Q: The target is a putative acyl carrier protein from Mycobacteriales: METLSPQFDARIRSVLDKLGKMPVAASDIDSASDLYDSGLTSHSSVNVMIGLEDEFDIEFPDSMLQKSTFASIDAISAAVSQLAG

The starting nanobody, numbered sequentially along its chain, is: EVQLLESGGGLVQPGGSLRLSCAASGFTSTSSRMSWVRQAPGKGPEWVSGISLRTGSTYYADSVKGRFTISRDNSKNTLYLQMNSLRAEDTAVYYCARAYFFDGELYFPYRGQGTLVTVSS

Co-folded model of the target and the binder:
């Protein structure tokens, strides 16, 4: 997994704050921590995914529409990097 | 915010044709996936067709494949569903939606109010 720029991390965290509906701020979540343990759900994952597509001008393929893709900030960063590159 | 407005529904005889339209606004990018989802009276929603706005790839449920054609007008953010060889079982409210199968379950958090298609003699 490639390291993303600080700008991607901040933009991902902003989308999580807007749409993730988690009880904790994204700034308080370590980038490797499991987001589903932090309150992310399948419903909010779909909303986060849509927000990420709009933020990064990308389209998630069907193969990525699963919990593992959104399981952490690091996992989201890897998916976005692959799709935006 | 994304806003979707469906139109073109109506009463049509079996074997007939109808073209549905969906005016979409609030998109600043063409990367989003768009779909038609239908719901017959007393039934759950059924995904019908989808298009990737980025690639132009089109997708169809087996129940409509060969009869329905999804398309878009590149200049107007307008989505179309051309429905041919209509059958009574196609009777439903048709929604234009951003719809996704996530872990195999259908989610469509952004959708219009729908347009009714009635296929009857």
């Amino acid at each position: 997994m490639e390291t993303l720029s600080p700008q991607f991390d901040a933009r991902i965290r902003s989308v999580l704050d807007k749409l993730g509906k988690m009880p904790v701020a994204a700034s308080d979540i370590d980038s490797a921590s499991d987001l589903y343990d932090s309150g992310l759900t399948s419903h909010s994952s779909v909303n986060v995914m849509i927000g990420l597509e709009d933020e990064f001008d990308i389209e998630f393929p069907d193969s990525m529409l699963q919990k593992s893709t959104f399981a952490s900030i690091d996992a989201i960063s890897a998916a976005v990097s692959q799709l935006a590159g | 915010e994304v806003q979707l407005l469906e139109s073109g529904g109506g009463l049509v005889q079996p074997g007939g044709s109808l073209r549905l339209s969906c005016a979409a606004s609030g998109f600043t990018s063409t990367s989003s996936r768009m779909s038609w989802v239908r719901q017959a009276p007393g039934k759950g929603p059924e995904w019908v067709s989808g298009i990737s706005l980025r690639t132009g790839s089109t997708y169809y449920a087996d129940s409509v494949k060969g009869r329905f054609t999804i398309s878009r007008d590149n200049s107007k953010n307008t989505l179309y569903l051309q429905m041919n060889s209509l059958r009574a079982e196609d009777t439903a409210v048709y929604y234009c939606a951003r719809a996704y199968f996530f872990d195999g379950e259908l989610y469509f958090p952004y959708r219009g109010q729908g347009t009714l298609v009635t296929v009857s003699s």

A: All structures and outcomes here are a model's predictions, plausible but not confirmed by measurement.

Q: What does S31N+Y107I+P109I do to the binder?

A: By the model, it becomes more likely to bind. In CDR3, both isoleucines rest against the target's helical H43 and V46, with position 107 giving up S42 and 109 adding H43. N31 only grazes target D54. Aliphatic packing may suit this helix, though no mutation is isolated. All three carry forward.

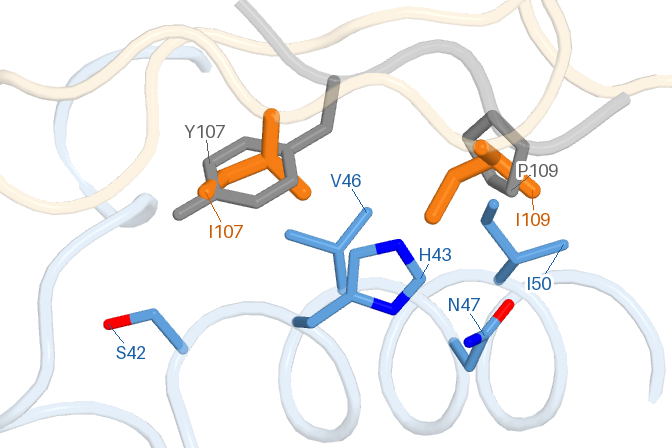
Y107I+P109I near target H43 and V46, with old side chains gray, new ones orange and target residues blue. Only one of the repeated predictions is pictured each time, with dashes for its possible hydrogen bonds; only those that persist from model to model count as bonds in the text.

Q: And adding T30K+R33K+F108I?

A: Predicted binding is again more likely, so these stay. K33 preserves the salt bridge to target D62, K30 has no stable partner, and position 108 loses a backbone hydrogen bond to target H43. Binder D103 gains one to target K67's backbone, but the contacts don't clearly explain the improvement.

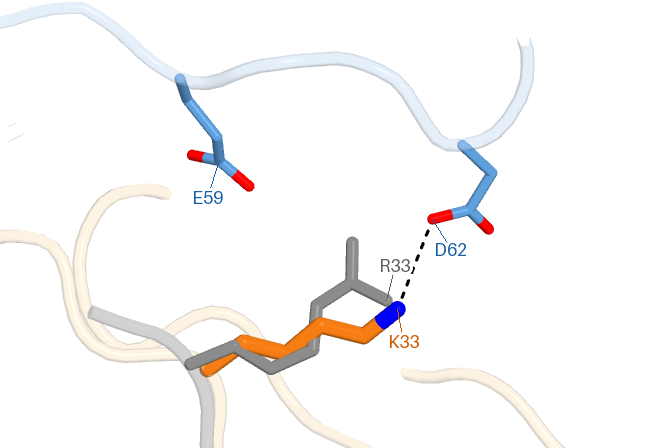
R33K beside target E59 and D62.

Q: What about T55Y+Y100M+E105Y?

A: The model finds this far less likely to bind than the best design so far. Y55 settles against target E59 and Y105 finds no lasting contact, while M100 loses target I50 and binder I107 loses target H43. Thinner packing along that helix may be responsible.

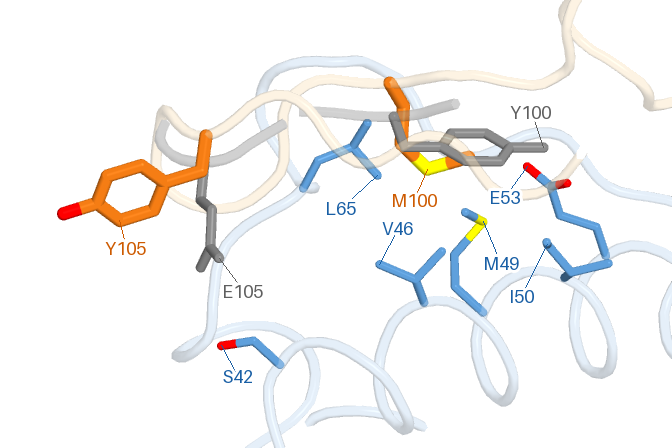
Y100M+E105Y with target S42, V46, M49, I50 and L65.

Q: How does T28I+F101I fare?

A: It is more likely to bind, by the model, and becomes the best design so far. Position 28 still has no stable contact and 101 only brushes target L65, so the effect may be indirect: binder N31 gains a hydrogen bond to target D54, and I107 reaches target S42.

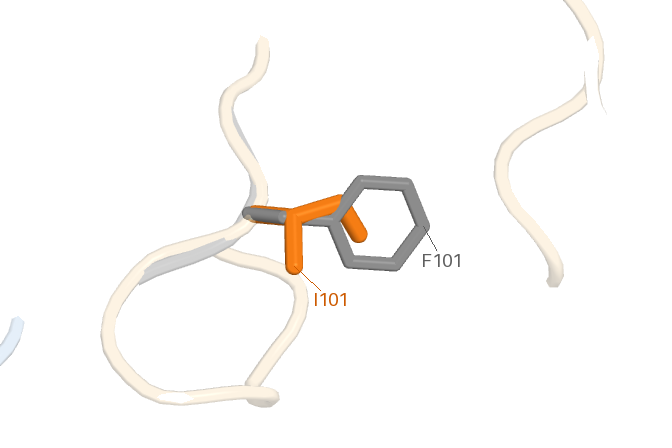
F101I, with no target residue near enough to draw.

Q: What happens with S32A+K33I+I109V?

A: Binding becomes much less likely in the model. V109 still touches target V46 and I50, and position 32 remains uninvolved. I33, however, cannot form lysine's salt bridge with target D62, a plausible cost, and neighboring CDR1 contacts rearrange.

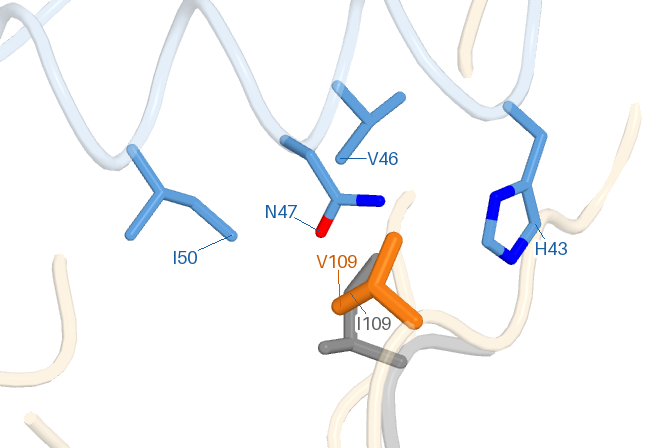
I109V near target V46 and I50.

Q: And S29K+Y100V?

A: The predicted chance of binding falls sharply. K29 trades a hydrogen bond to target D54 for a salt bridge. Where Y100 covers target V46, M49, I50 and L65, valine reaches only V46, probably being too short for this hydrophobic patch.

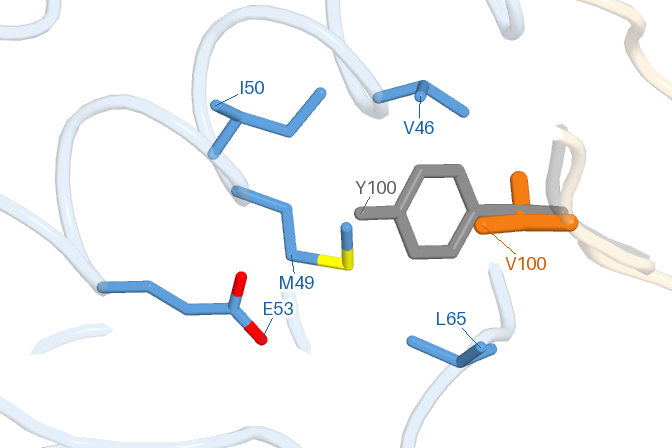
Y100V facing target V46, M49, I50 and L65.

Q: What does R54K+I101W+F102M give?

A: A variant far less likely to bind, by the model. K54 loses arginine's salt bridge and backbone hydrogen bond with target D57. M102 drops phenylalanine's contacts with target S42, S45 and K67, while W101 merely skims target L65. Either loss could matter.

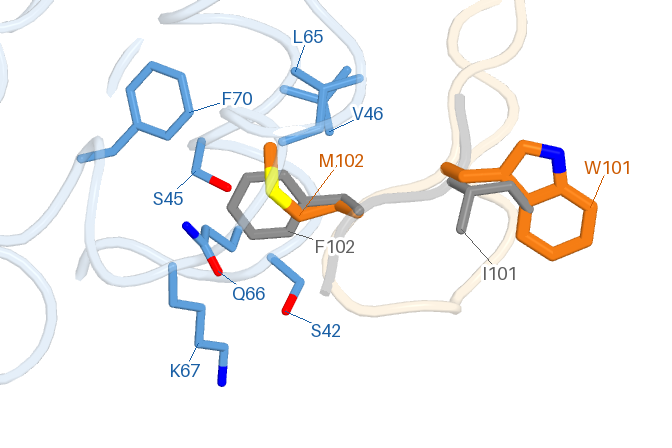
F102M+I101W with target S42, S45, L65, K67 and F70.

Q: How about R54P+I107V?

A: The model rates binding less likely. Proline, with neither charge nor a hydrogen-bond donor, lets go of target D57 and I58. The smaller V107 misses target S42, and binder N31 loses its bond to target D54.

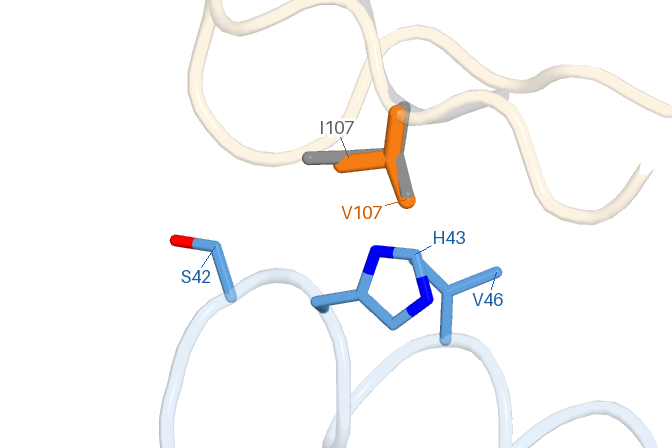
I107V beside target S42, H43 and V46.

Q: And N31M+D103G?

A: This is less likely to bind, according to the model. M31 exchanges hydrogen bonds with target E53 and D54 for packing against D57. G103 keeps the backbone bond to target L65 but has no side chain to lay against Q66 and K67.

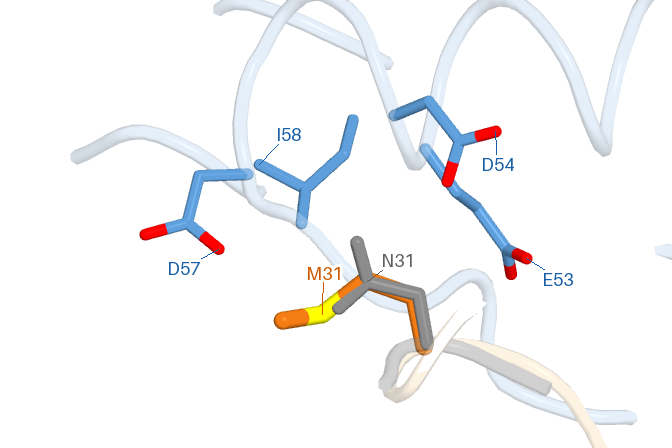
N31M near target E53, D54 and D57.

Q: What comes of R54Y+D103E+I107L?

A: Modelled binding is far less likely. E103 retains aspartate's contacts and adds a hydrogen bond to target K67's backbone. But Y54 keeps only target E59, and L107 only target S42. Losing the D57 salt bridge and the helix packing may outweigh that gain.

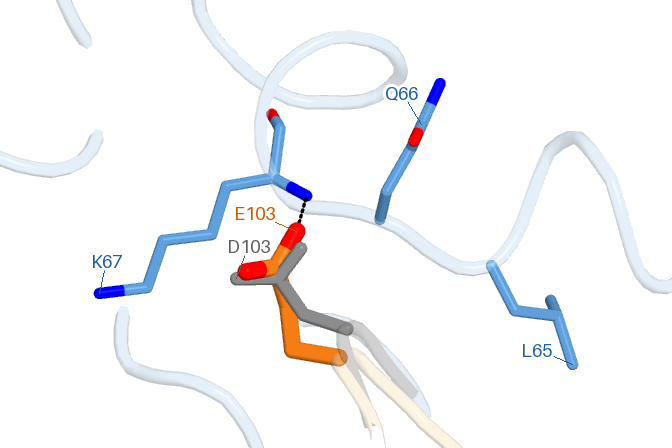
D103E alongside target L65, Q66 and K67.

Q: What about Y59K+Y100M+D103Y?

A: By the model, it is much less likely to bind. K59 gains a salt bridge to target D62 and Y103 preserves aspartate's contacts, yet M100 loses target L65. In both variants that carry it, methionine covers less of the patch than tyrosine.

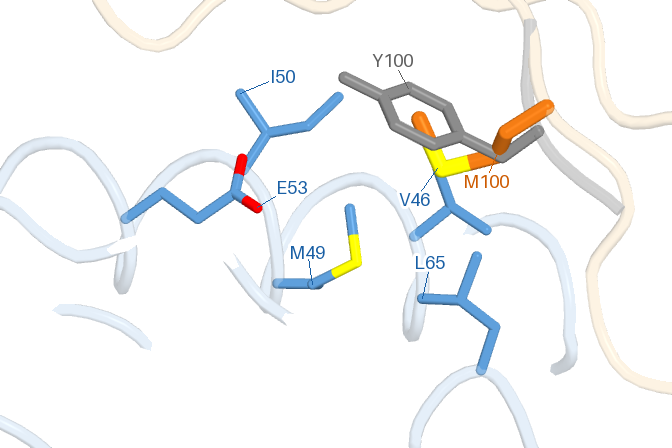
Y100M facing target V46, M49, I50 and L65.

Q: How does N31V+T55E+F102Q compare?

A: It is predicted to be far less likely to bind. V31 forfeits asparagine's hydrogen bonds, and E55 puts a negative charge near target E59. Q102 hydrogen-bonds to target S45 and touches Q66, but abandons the rest of phenylalanine's pocket. All three could hurt.

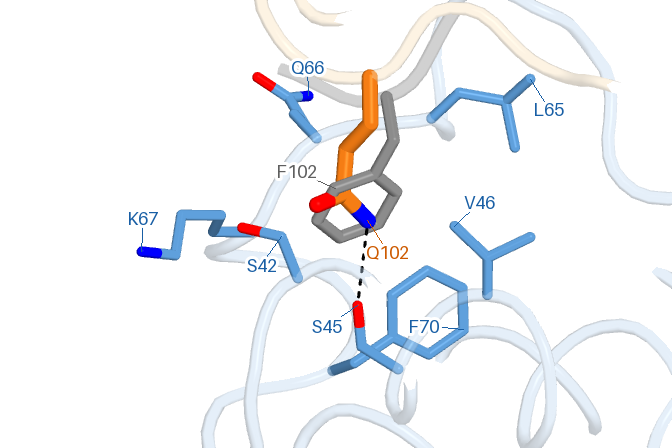
F102Q among target S45, V46, L65, Q66 and F70.

Q: And N31E+R54K+R98A?

A: The computed likelihood of binding drops. E31 disengages from target E53 and D54, perhaps through charge repulsion. K54 retains only the salt bridge to target D57, and A98 no longer reaches target I50.

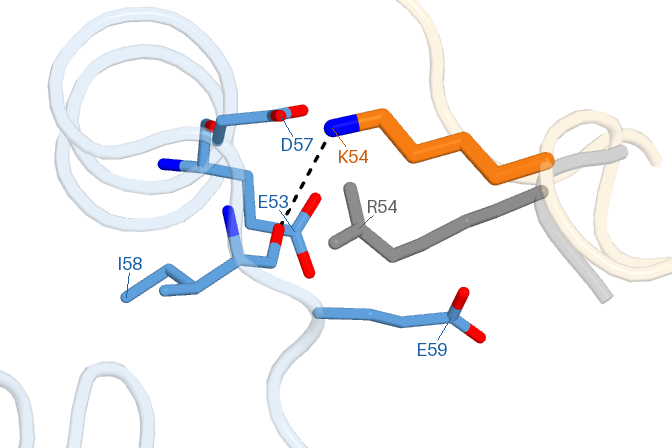
R54K beside target D57, I58 and E59.

Q: What does Y100F+I107H do?

A: It makes binding far less likely in the model. Both positions keep their packing partners, and H107 adds a hydrogen bond to target H43. Binder N31 loses some contact with target E53 and D54, but the contacts don't readily explain so large a drop.

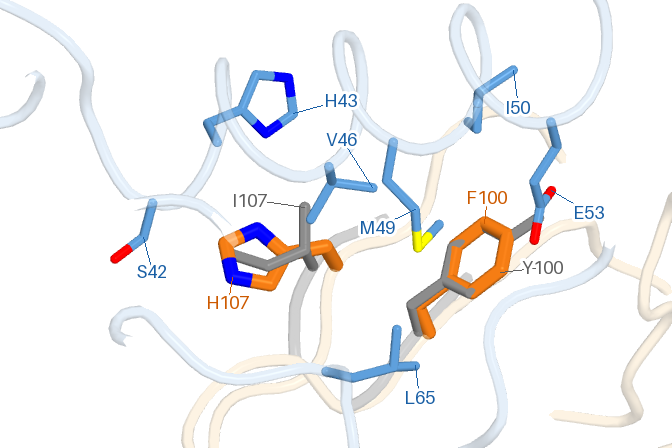
Y100F+I107H with target H43, V46, M49, I50 and L65.

Q: How about K30Y+N31F+I107N?

A: Much less likely to bind, the model indicates. In the best design so far, K30 forms a salt bridge with target D57 and N31 bonds to target E53 and D54; neither aromatic replacement finds a stable partner. Polar N107 keeps target V46 but loses S42 and H43.

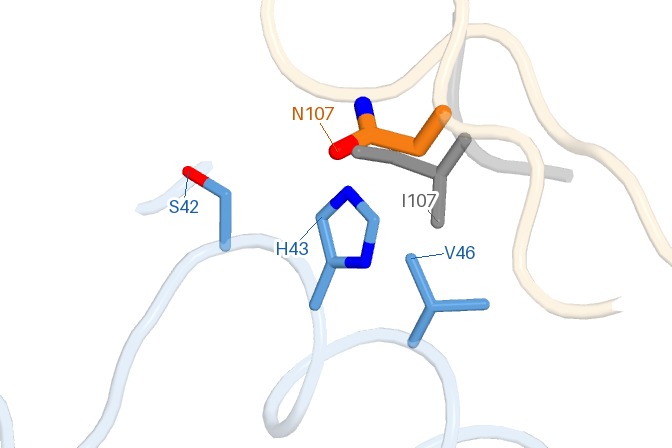
I107N near target S42, H43 and V46.

Q: And S52M+I107V+I108L?

A: Its modelled chance of binding is far lower. M52 replaces a hydrogen bond to target E59 with packing, and its bulk may displace binder R54, which loses several contacts along target D57 to E59. V107 loses target S42, while position 108 stays peripheral.

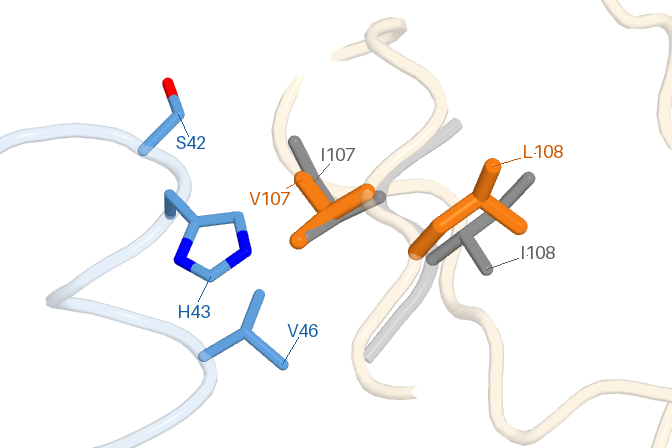
I107V+I108L beside target S42, H43 and V46.

Q: What happens with N31S+Y100F?

A: The model judges it less likely to bind. F100 keeps tyrosine's packing, and S31 still bonds to target D54, though not to E53's backbone. Binder K30 and I109 also lose target D57 and I50, respectively, so several losses may add up.

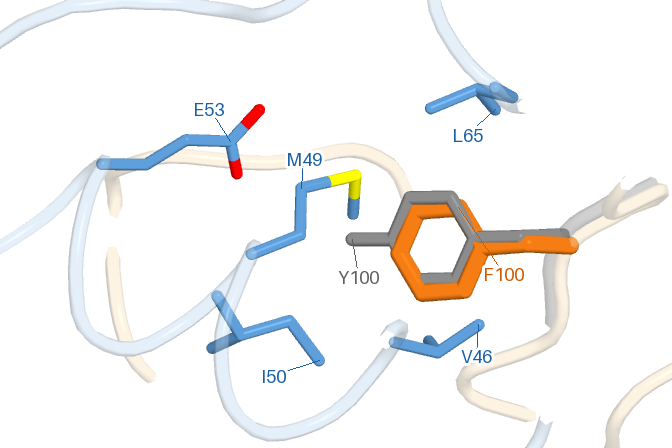
Y100F facing target M49, I50, E53 and L65.

Q: Which design is best overall?

A: The one carrying T28I+T30K+S31N+R33K+F101I+Y107I+F108I+P109I. By the model it is far more likely to bind than the start, with a confidently predicted interface: EVQLLESGGGLVQPGGSLRLSCAASGFISKNSKMSWVRQAPGKGPEWVSGISLRTGSTYYADSVKGRFTISRDNSKNTLYLQMNSLRAEDTAVYYCARAYIFDGELIIIYRGQGTLVTVSS

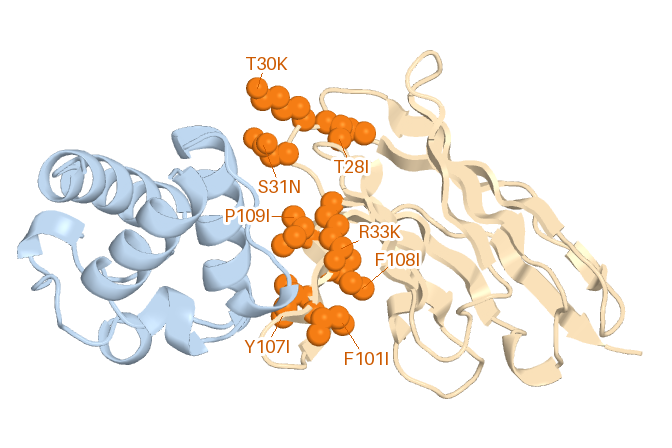
The whole complex, with the target pale blue, the binder pale orange and mutated side chains as orange spheres.

Q: What does this target want from a binder?

A: Because mutations come in groups, preferences at single positions are inferences. The predictions favor a hydrophobic CDR3: tyrosine at 100 over target V46, M49, I50 and L65, phenylalanine at 102 reaching F70, and isoleucines at 107 and 109 along the helix bearing V46. Binder D103 adds a backbone bond to target L65.

Beside that core, they favor positive charges and hydrogen-bond donors facing the target's acids: binder K30 and R54 for D57, K33 for D62, S29 and N31 for D54, and S52 for E59.

They disfavor smaller or nonaromatic residues at binder 100 and 102, polar ones at 107, hydrophobic replacements at 31, 33 and 52, giving up R54, and adding negative charge near the target's acidic stretch.